# An antibody Fv against phage baseplate assembly protein V

A leucine in a loop of phage baseplate assembly protein V, from Pseudomonadota, meets both variable domains of the starting antibody Fv. All structures and effects described here come from computation, with no experiment behind them.

Target: MSAAPFFGKYRGTVVNNIDPLQIGRIQAMVPDVAGLIPSSWAMPCVPVAGINMGVFTVPPIGAGVWMEFERGDPDYPIWVGGYWGSAAETPLLAHAVPPGL

Starting Fv: VH: EVKLVESGGGLVKPGGSLKLSCAASGFDLSYSATSWVRQTPEKRLEWVATILPGPDKAYSLDSVKGRFTFFRDNARNTLYLQMSSLRSEDTAMYFCSRQDFVTFDDYWGQGTLVTVSS VL: DVLMTQTPLSLPVGLGDQASISCRSSQSLVYYNGINYLEWYLQKPGQSPKLLIYKASNRASGVPDRFSGSGSGTDFTLKISRVEAEDLGVYYCFQTLHTPATFGGGTKLEIK

Numbering is sequential along each chain. Binder residues carry VH or VL, and target residues, such as that leucine, L36, have no prefix. Each mutant is built on and compared with the incumbent, the best design so far.

## VH L52→I, G54→Y, Y59→K; VL V30→W

Q: In CDR-H2, VH L52 touches T13 and M29, VH G54 grazes G62, and VH Y59 lies against P31. VL V30 has no steady partner. What if they become isoleucine, tyrosine, lysine and tryptophan?

A: Binding is predicted to diminish greatly, and no reliable pose emerges. Without contacts to read, the cause stays unknown.

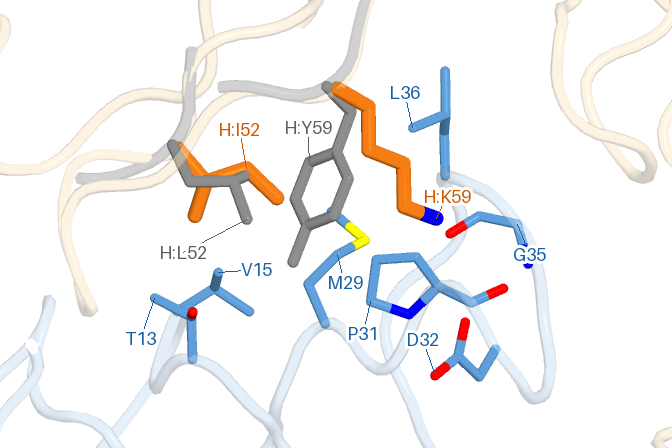
VH Y59→K and L52→I, overlaid on the earlier pose near T13, M29 and P31, with old side chains gray, new ones orange and target residues blue. Here and below, any dashes link polar atoms that lie close in one sampled model; the text goes by what most predictions agree on, which may be fewer bonds.

## VH Y59→F; VL T96→A

Q: VH Y59 rests on P31, and VL T96 in CDR-L3 shares a backbone hydrogen bond with L36. What do phenylalanine and alanine do?

A: They are predicted to boost binding greatly, making a new incumbent. VH F59 keeps P31, while VL A96 keeps the bond and also nestles against L36. A small nonpolar side chain may suit that leucine better.

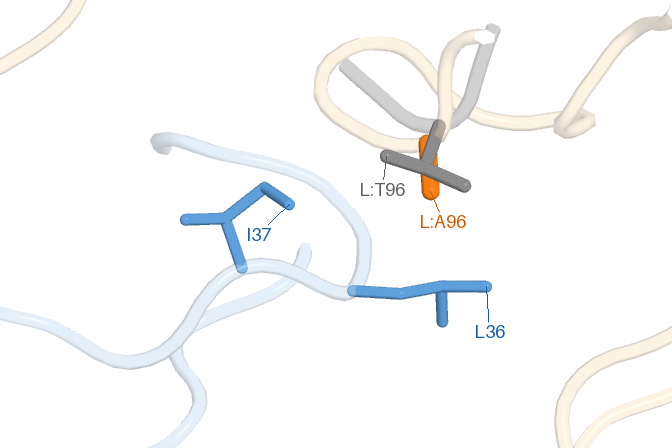
VL T96→A beside L36 and I37.

## VH Y31→L, F101→Y; VL N33→S, T99→L

Q: VH Y31 touches I61, and VH F101 in CDR-H3 covers V15, M29 and P38. VL N33 makes a backbone hydrogen bond to D75, and VL T99 skims P31 and G35. How do leucine, tyrosine, serine and leucine fare?

A: The set is predicted to be helpful and is carried forward. Both VH residues keep their partners, VL S33 adds hydrogen bonding to D75, and VL L99 settles against G35 and L36. Either addition could explain the gain.

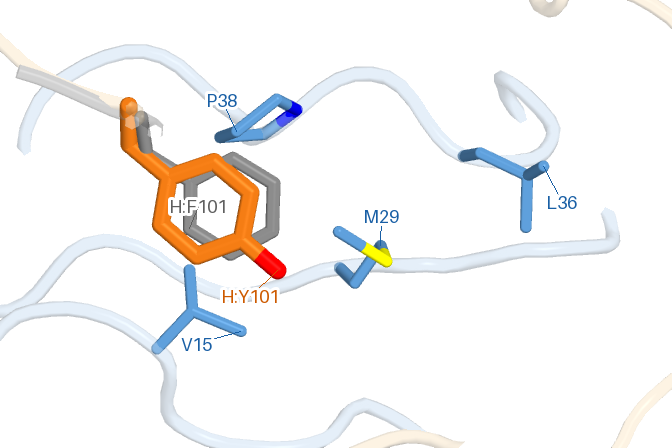
VH F101→Y among V15, M29 and P38.

## VH T50→F, F59→L; VL Y31→R, L97→D

Q: VH T50 meets L36, and VH F59 meets P31. VL Y31 in CDR-L1 spans V33, A34, I37, S39 and P74, while VL L97 touches A34 and I37 and bonds to G35's backbone. What about phenylalanine, leucine, arginine and aspartate?

A: Predicted binding diminishes. VH F50 adds M29 and VH L59 keeps P31, but VL R31 and D97 hardly reach the target, and the G35 bond disappears. Aspartate probably suits this nonpolar stretch poorly.

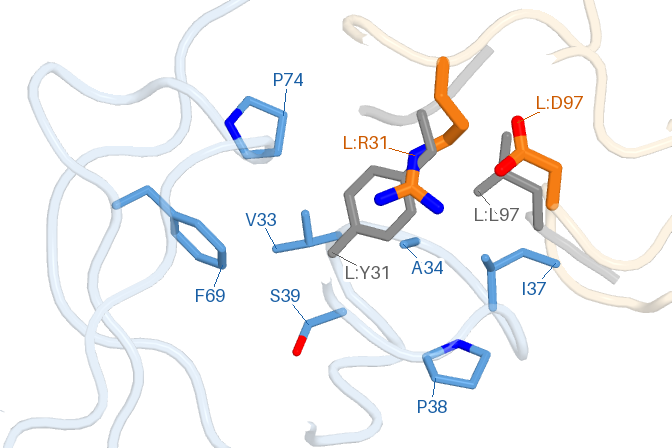
VL Y31→R and L97→D near V33, A34, I37 and P74.

## VH P53→A, Y101→R; VL Y37→F, L99→Y

Q: VH P53 touches I61, and VH Y101 covers V15, M29 and P38. VL Y37 meets I37, and VL L99 meets G35 and L36. Can alanine, arginine, phenylalanine and tyrosine stand in?

A: The mutant is predicted to be very harmful, and the pose shifts. VL F37 keeps I37, but VH A53 loses I61, VH R101 retains only P38, and VL Y99 disengages. Lost hydrophobic packing is the likely cost.

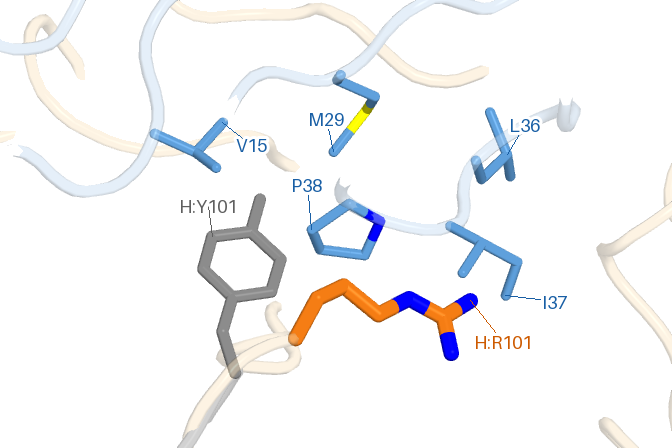
VH Y101→R near V15, M29 and P38.

## VH F59→Y, V102→T

Q: VH F59 lies on P31, and VH V102 brushes N16. Does introducing hydroxyls, with tyrosine and threonine, matter?

A: The pair is predicted to be harmless, with no real gain, so the incumbent stays. The contacts are unchanged. Either ring seems to serve P31, hinting that VL T96→A drove the earlier large improvement.

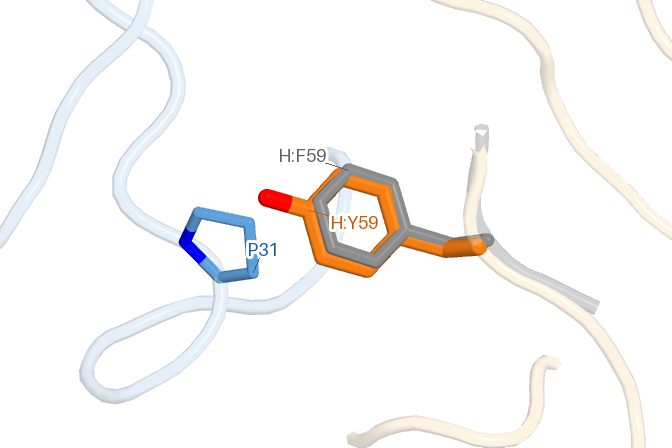
VH F59→Y against P31.

## VH F59→T, Y101→A; VL A96→P, L99→F

Q: VH F59 touches P31, VH Y101 covers V15, M29 and P38, and VL A96 and L99 both meet L36. What follows from threonine, alanine, proline and phenylalanine?

A: These are predicted to diminish binding sharply. VH T59 keeps P31, and VL P96 keeps its backbone bond and adds I37. However, VH A101 loses all steady contact and VL F99 leaves L36, probably uncovering hydrophobic surface.

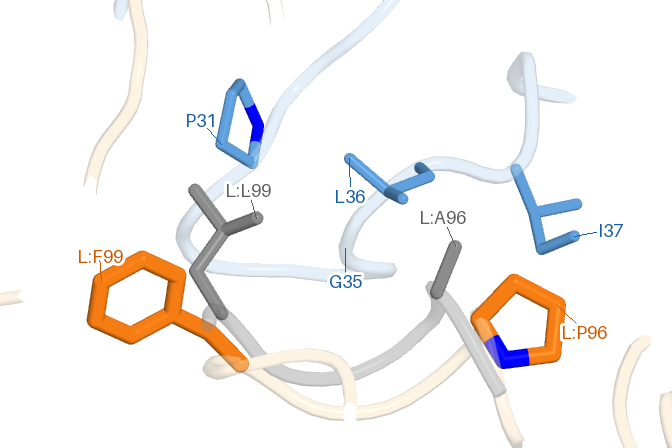
VL A96→P and L99→F near P31, G35, L36 and I37.

## VH V102→L; VL Y31→R, Y32→F, Y37→R

Q: VH V102 brushes N16. In CDR-L1, VL Y31 spans V33, A34, I37, S39 and P74, VL Y32 touches S39, S40, P74 and D75, and VL Y37 meets I37. What of leucine, arginine, phenylalanine and arginine?

A: Predicted binding is about level, and the incumbent remains. VH L102 engages N16 and P38, VL R31 bonds to V33's backbone, VL F32 takes over A34 and I37, and VL R37 keeps I37. Meanwhile VH Y101 loses V15 and M29, so gains and losses may cancel.

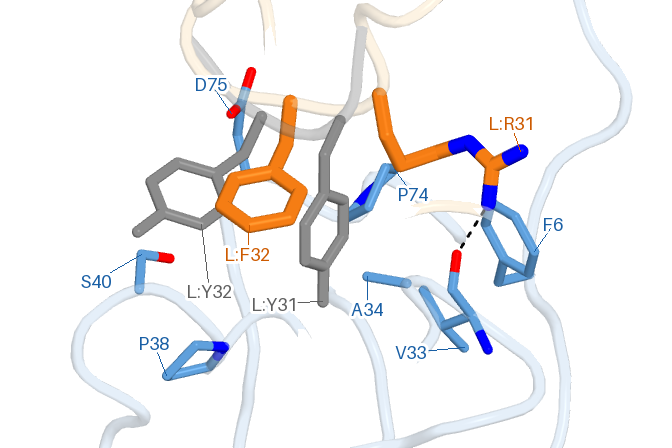
VL Y32→F and Y31→R near F6, V33, A34 and P74.

## VH G54→S; VL Y31→R, Y32→N, L99→R

Q: VH G54 grazes G62, VL Y31 and Y32 both touch S39 and P74, and VL L99 meets G35 and L36. How do serine, arginine, asparagine and arginine compare?

A: Great harm to binding is predicted. VH S54 bonds to T13, Y83 and E89, VL N32 bonds to D75, and VL R31 and R99 form salt bridges with D75 and D32. Yet the pose shifts, and VH L31 and P53 leave I61. The polar links apparently cannot repay the lost packing.

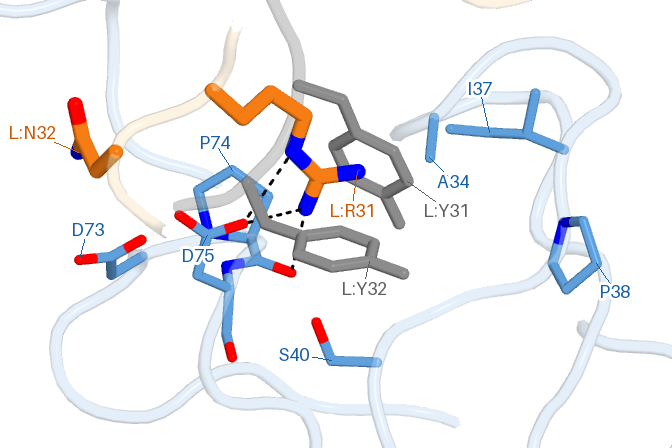
VL Y31→R and Y32→N near A34, P74 and D75.

## VH L31→W, Y101→F; VL Y37→L, L97→Y

Q: VH L31 touches I61, VH Y101 covers V15, M29 and P38, and VL Y37 and L97 share I37. What happens with tryptophan, phenylalanine, leucine and tyrosine?

A: This combination is predicted to be harmful. Most contacts persist, but VL Y97 loses I37, and the unchanged VL Y31 loses V33 and I37. Looser packing there may be responsible.

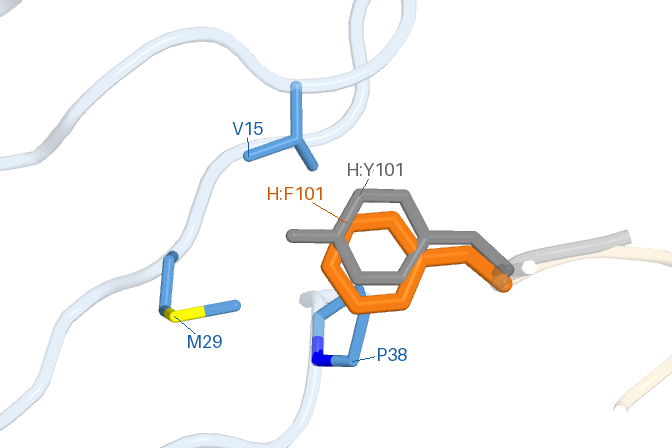
VH Y101→F among V15, M29 and P38.

## VH P55→R, F59→Y, V102→T; VL Y31→F

Q: VH P55 rests against E89, VH F59 touches P31, and VH V102 brushes N16. VL Y31 spans V33, A34, I37, S39 and P74. What do arginine, tyrosine, threonine and phenylalanine bring?

A: They are predicted to boost binding, and this mutant becomes the incumbent. VH R55 forms a salt bridge with E89, while VL F31 sits among the nonpolar F6, V33, A34 and P74. Since VH F59→Y and V102→T were neutral together, the gain probably comes from the arginine, the phenylalanine or both.

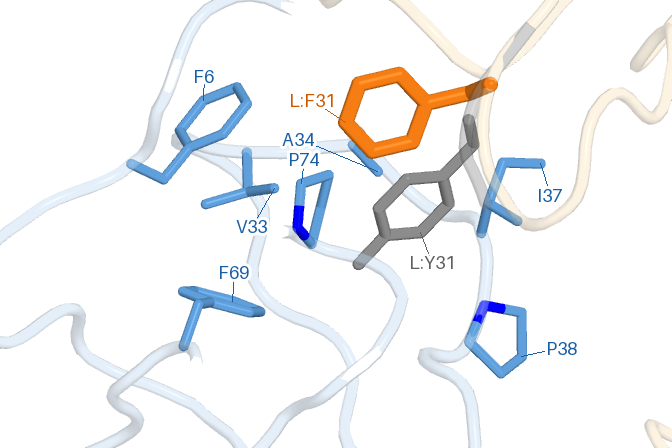
VL Y31→F among F6, V33, A34 and P74.

## VH A33→V, L52→Y, R55→Y; VL F31→M

Q: VH A33 touches M29, VH L52 touches T13, and VH R55 pairs with E89. VL F31 meets F6, V33, A34 and P74. Where do valine, two tyrosines and methionine lead?

A: The prediction is diminished binding. VH V33 loses M29, VH Y52 trades T13 for M29 and L36, and VL M31 loses V33. VH Y55 cannot form the salt bridge, which plausibly contributes.

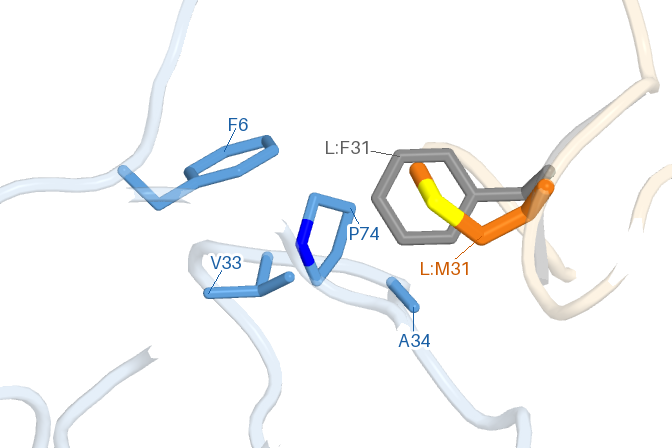
VL F31→M near F6, V33, A34 and P74.

## VL Y32→F, S33→D

Q: VL Y32 now lies along A34, I37, P38, S39 and P74, and VL S33 makes a backbone hydrogen bond to D75. What about phenylalanine and aspartate?

A: The pair is predicted to be harmful. VL F32 moves toward A3 and F6, and VL D33 loses the bond while placing its negative charge beside D75. Repulsion is a likely cause, especially as VL F32 appeared in a neutral mutant.

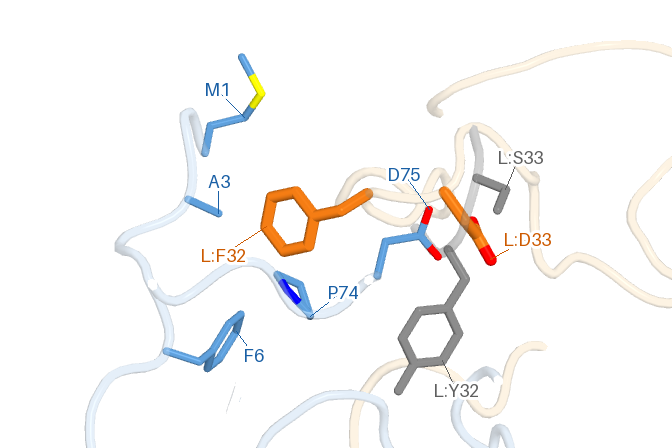
VL Y32→F and S33→D near A3, F6, P74 and D75, with the old binder overlaid on the new pose.

## VH R55→L; VL F31→W, Y32→A, L97→Y

Q: VH R55 pairs with E89, and VL F31, Y32 and L97 surround A34. How do leucine, tryptophan, alanine and tyrosine fare?

A: Predicted binding diminishes steeply. VL Y97 keeps its contacts, and VL W31 bonds to D75 but loses F6. VH L55 forfeits the salt bridge and VL A32 scarcely reaches the target, probably the main losses.

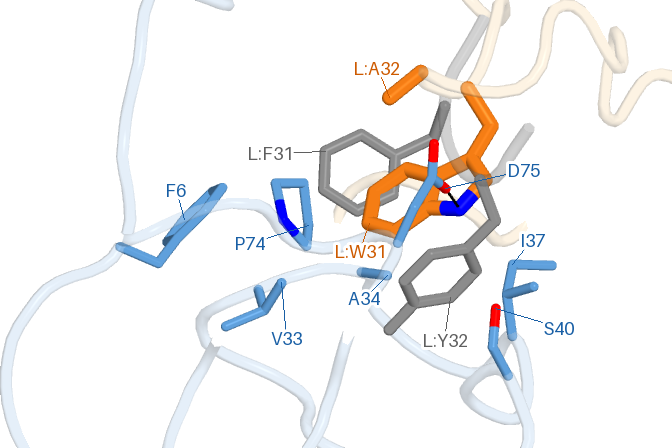
VL F31→W and Y32→A near F6, A34, P74 and D75.

## VH R55→I; VL Y32→D, Y37→T, L97→K

Q: VH R55 pairs with E89, and VL Y32, Y37 and L97 all touch I37. What is the effect of isoleucine, aspartate, threonine and lysine?

A: They are predicted to be harmful. VL T37 keeps I37, but VH I55 makes no salt bridge, VL D32 approaches the like-charged D73, and VL K97 keeps only its backbone bond. Both charge and packing probably suffer.

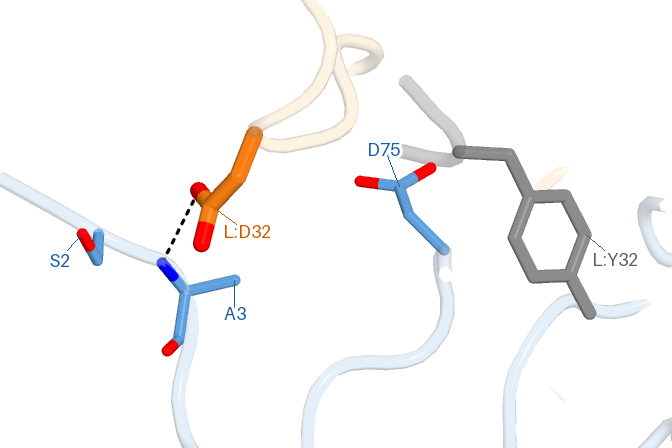
VL Y32→D near S2, A3 and D75, with the old binder overlaid on the new pose.

## What the target wants

The best design carries VH Y31→L, P55→R, F101→Y and V102→T, with VL Y31→F, N33→S, T96→A and T99→L. It is predicted to bind far better than the start, through a confidently modelled interface.

Final Fv: VH: EVKLVESGGGLVKPGGSLKLSCAASGFDLSLSATSWVRQTPEKRLEWVATILPGRDKAYSLDSVKGRFTFFRDNARNTLYLQMSSLRSEDTAMYFCSRQDYTTFDDYWGQGTLVTVSS VL: DVLMTQTPLSLPVGLGDQASISCRSSQSLVFYSGINYLEWYLQKPGQSPKLLIYKASNRASGVPDRFSGSGSGTDFTLKISRVEAEDLGVYYCFQALHLPATFGGGTKLEIK

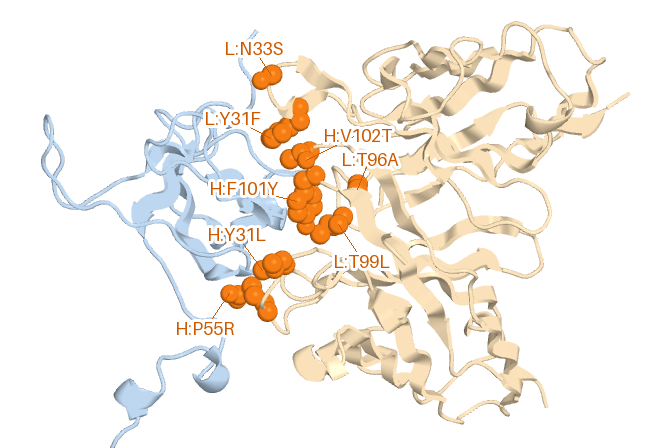
The final complex, with the target pale blue, the binder pale orange and side chains that differ from the start as orange spheres.

Because mutations came in groups, single-position preferences are inferences. The predictions favor nonpolar packing around A34 to I37: a small side chain at VL 96, leucines at VL 97 and 99, and intact backbone bonds to G35 and L36. They favor aromatic rings at VH 101 over V15, M29 and P38, at VH 59 against P31, and at VL 31 and 32 around A34 and P74. VH L31 and P53 cover I61.

The favored polar partners are arginine at VH 55 for E89 and serine at VL 33 for D75. The predictions argue against acidic residues near D73 and D75, charge at VL 97, alanine at VH 101 or VL 32, and salt bridges gained at the expense of hydrophobic packing.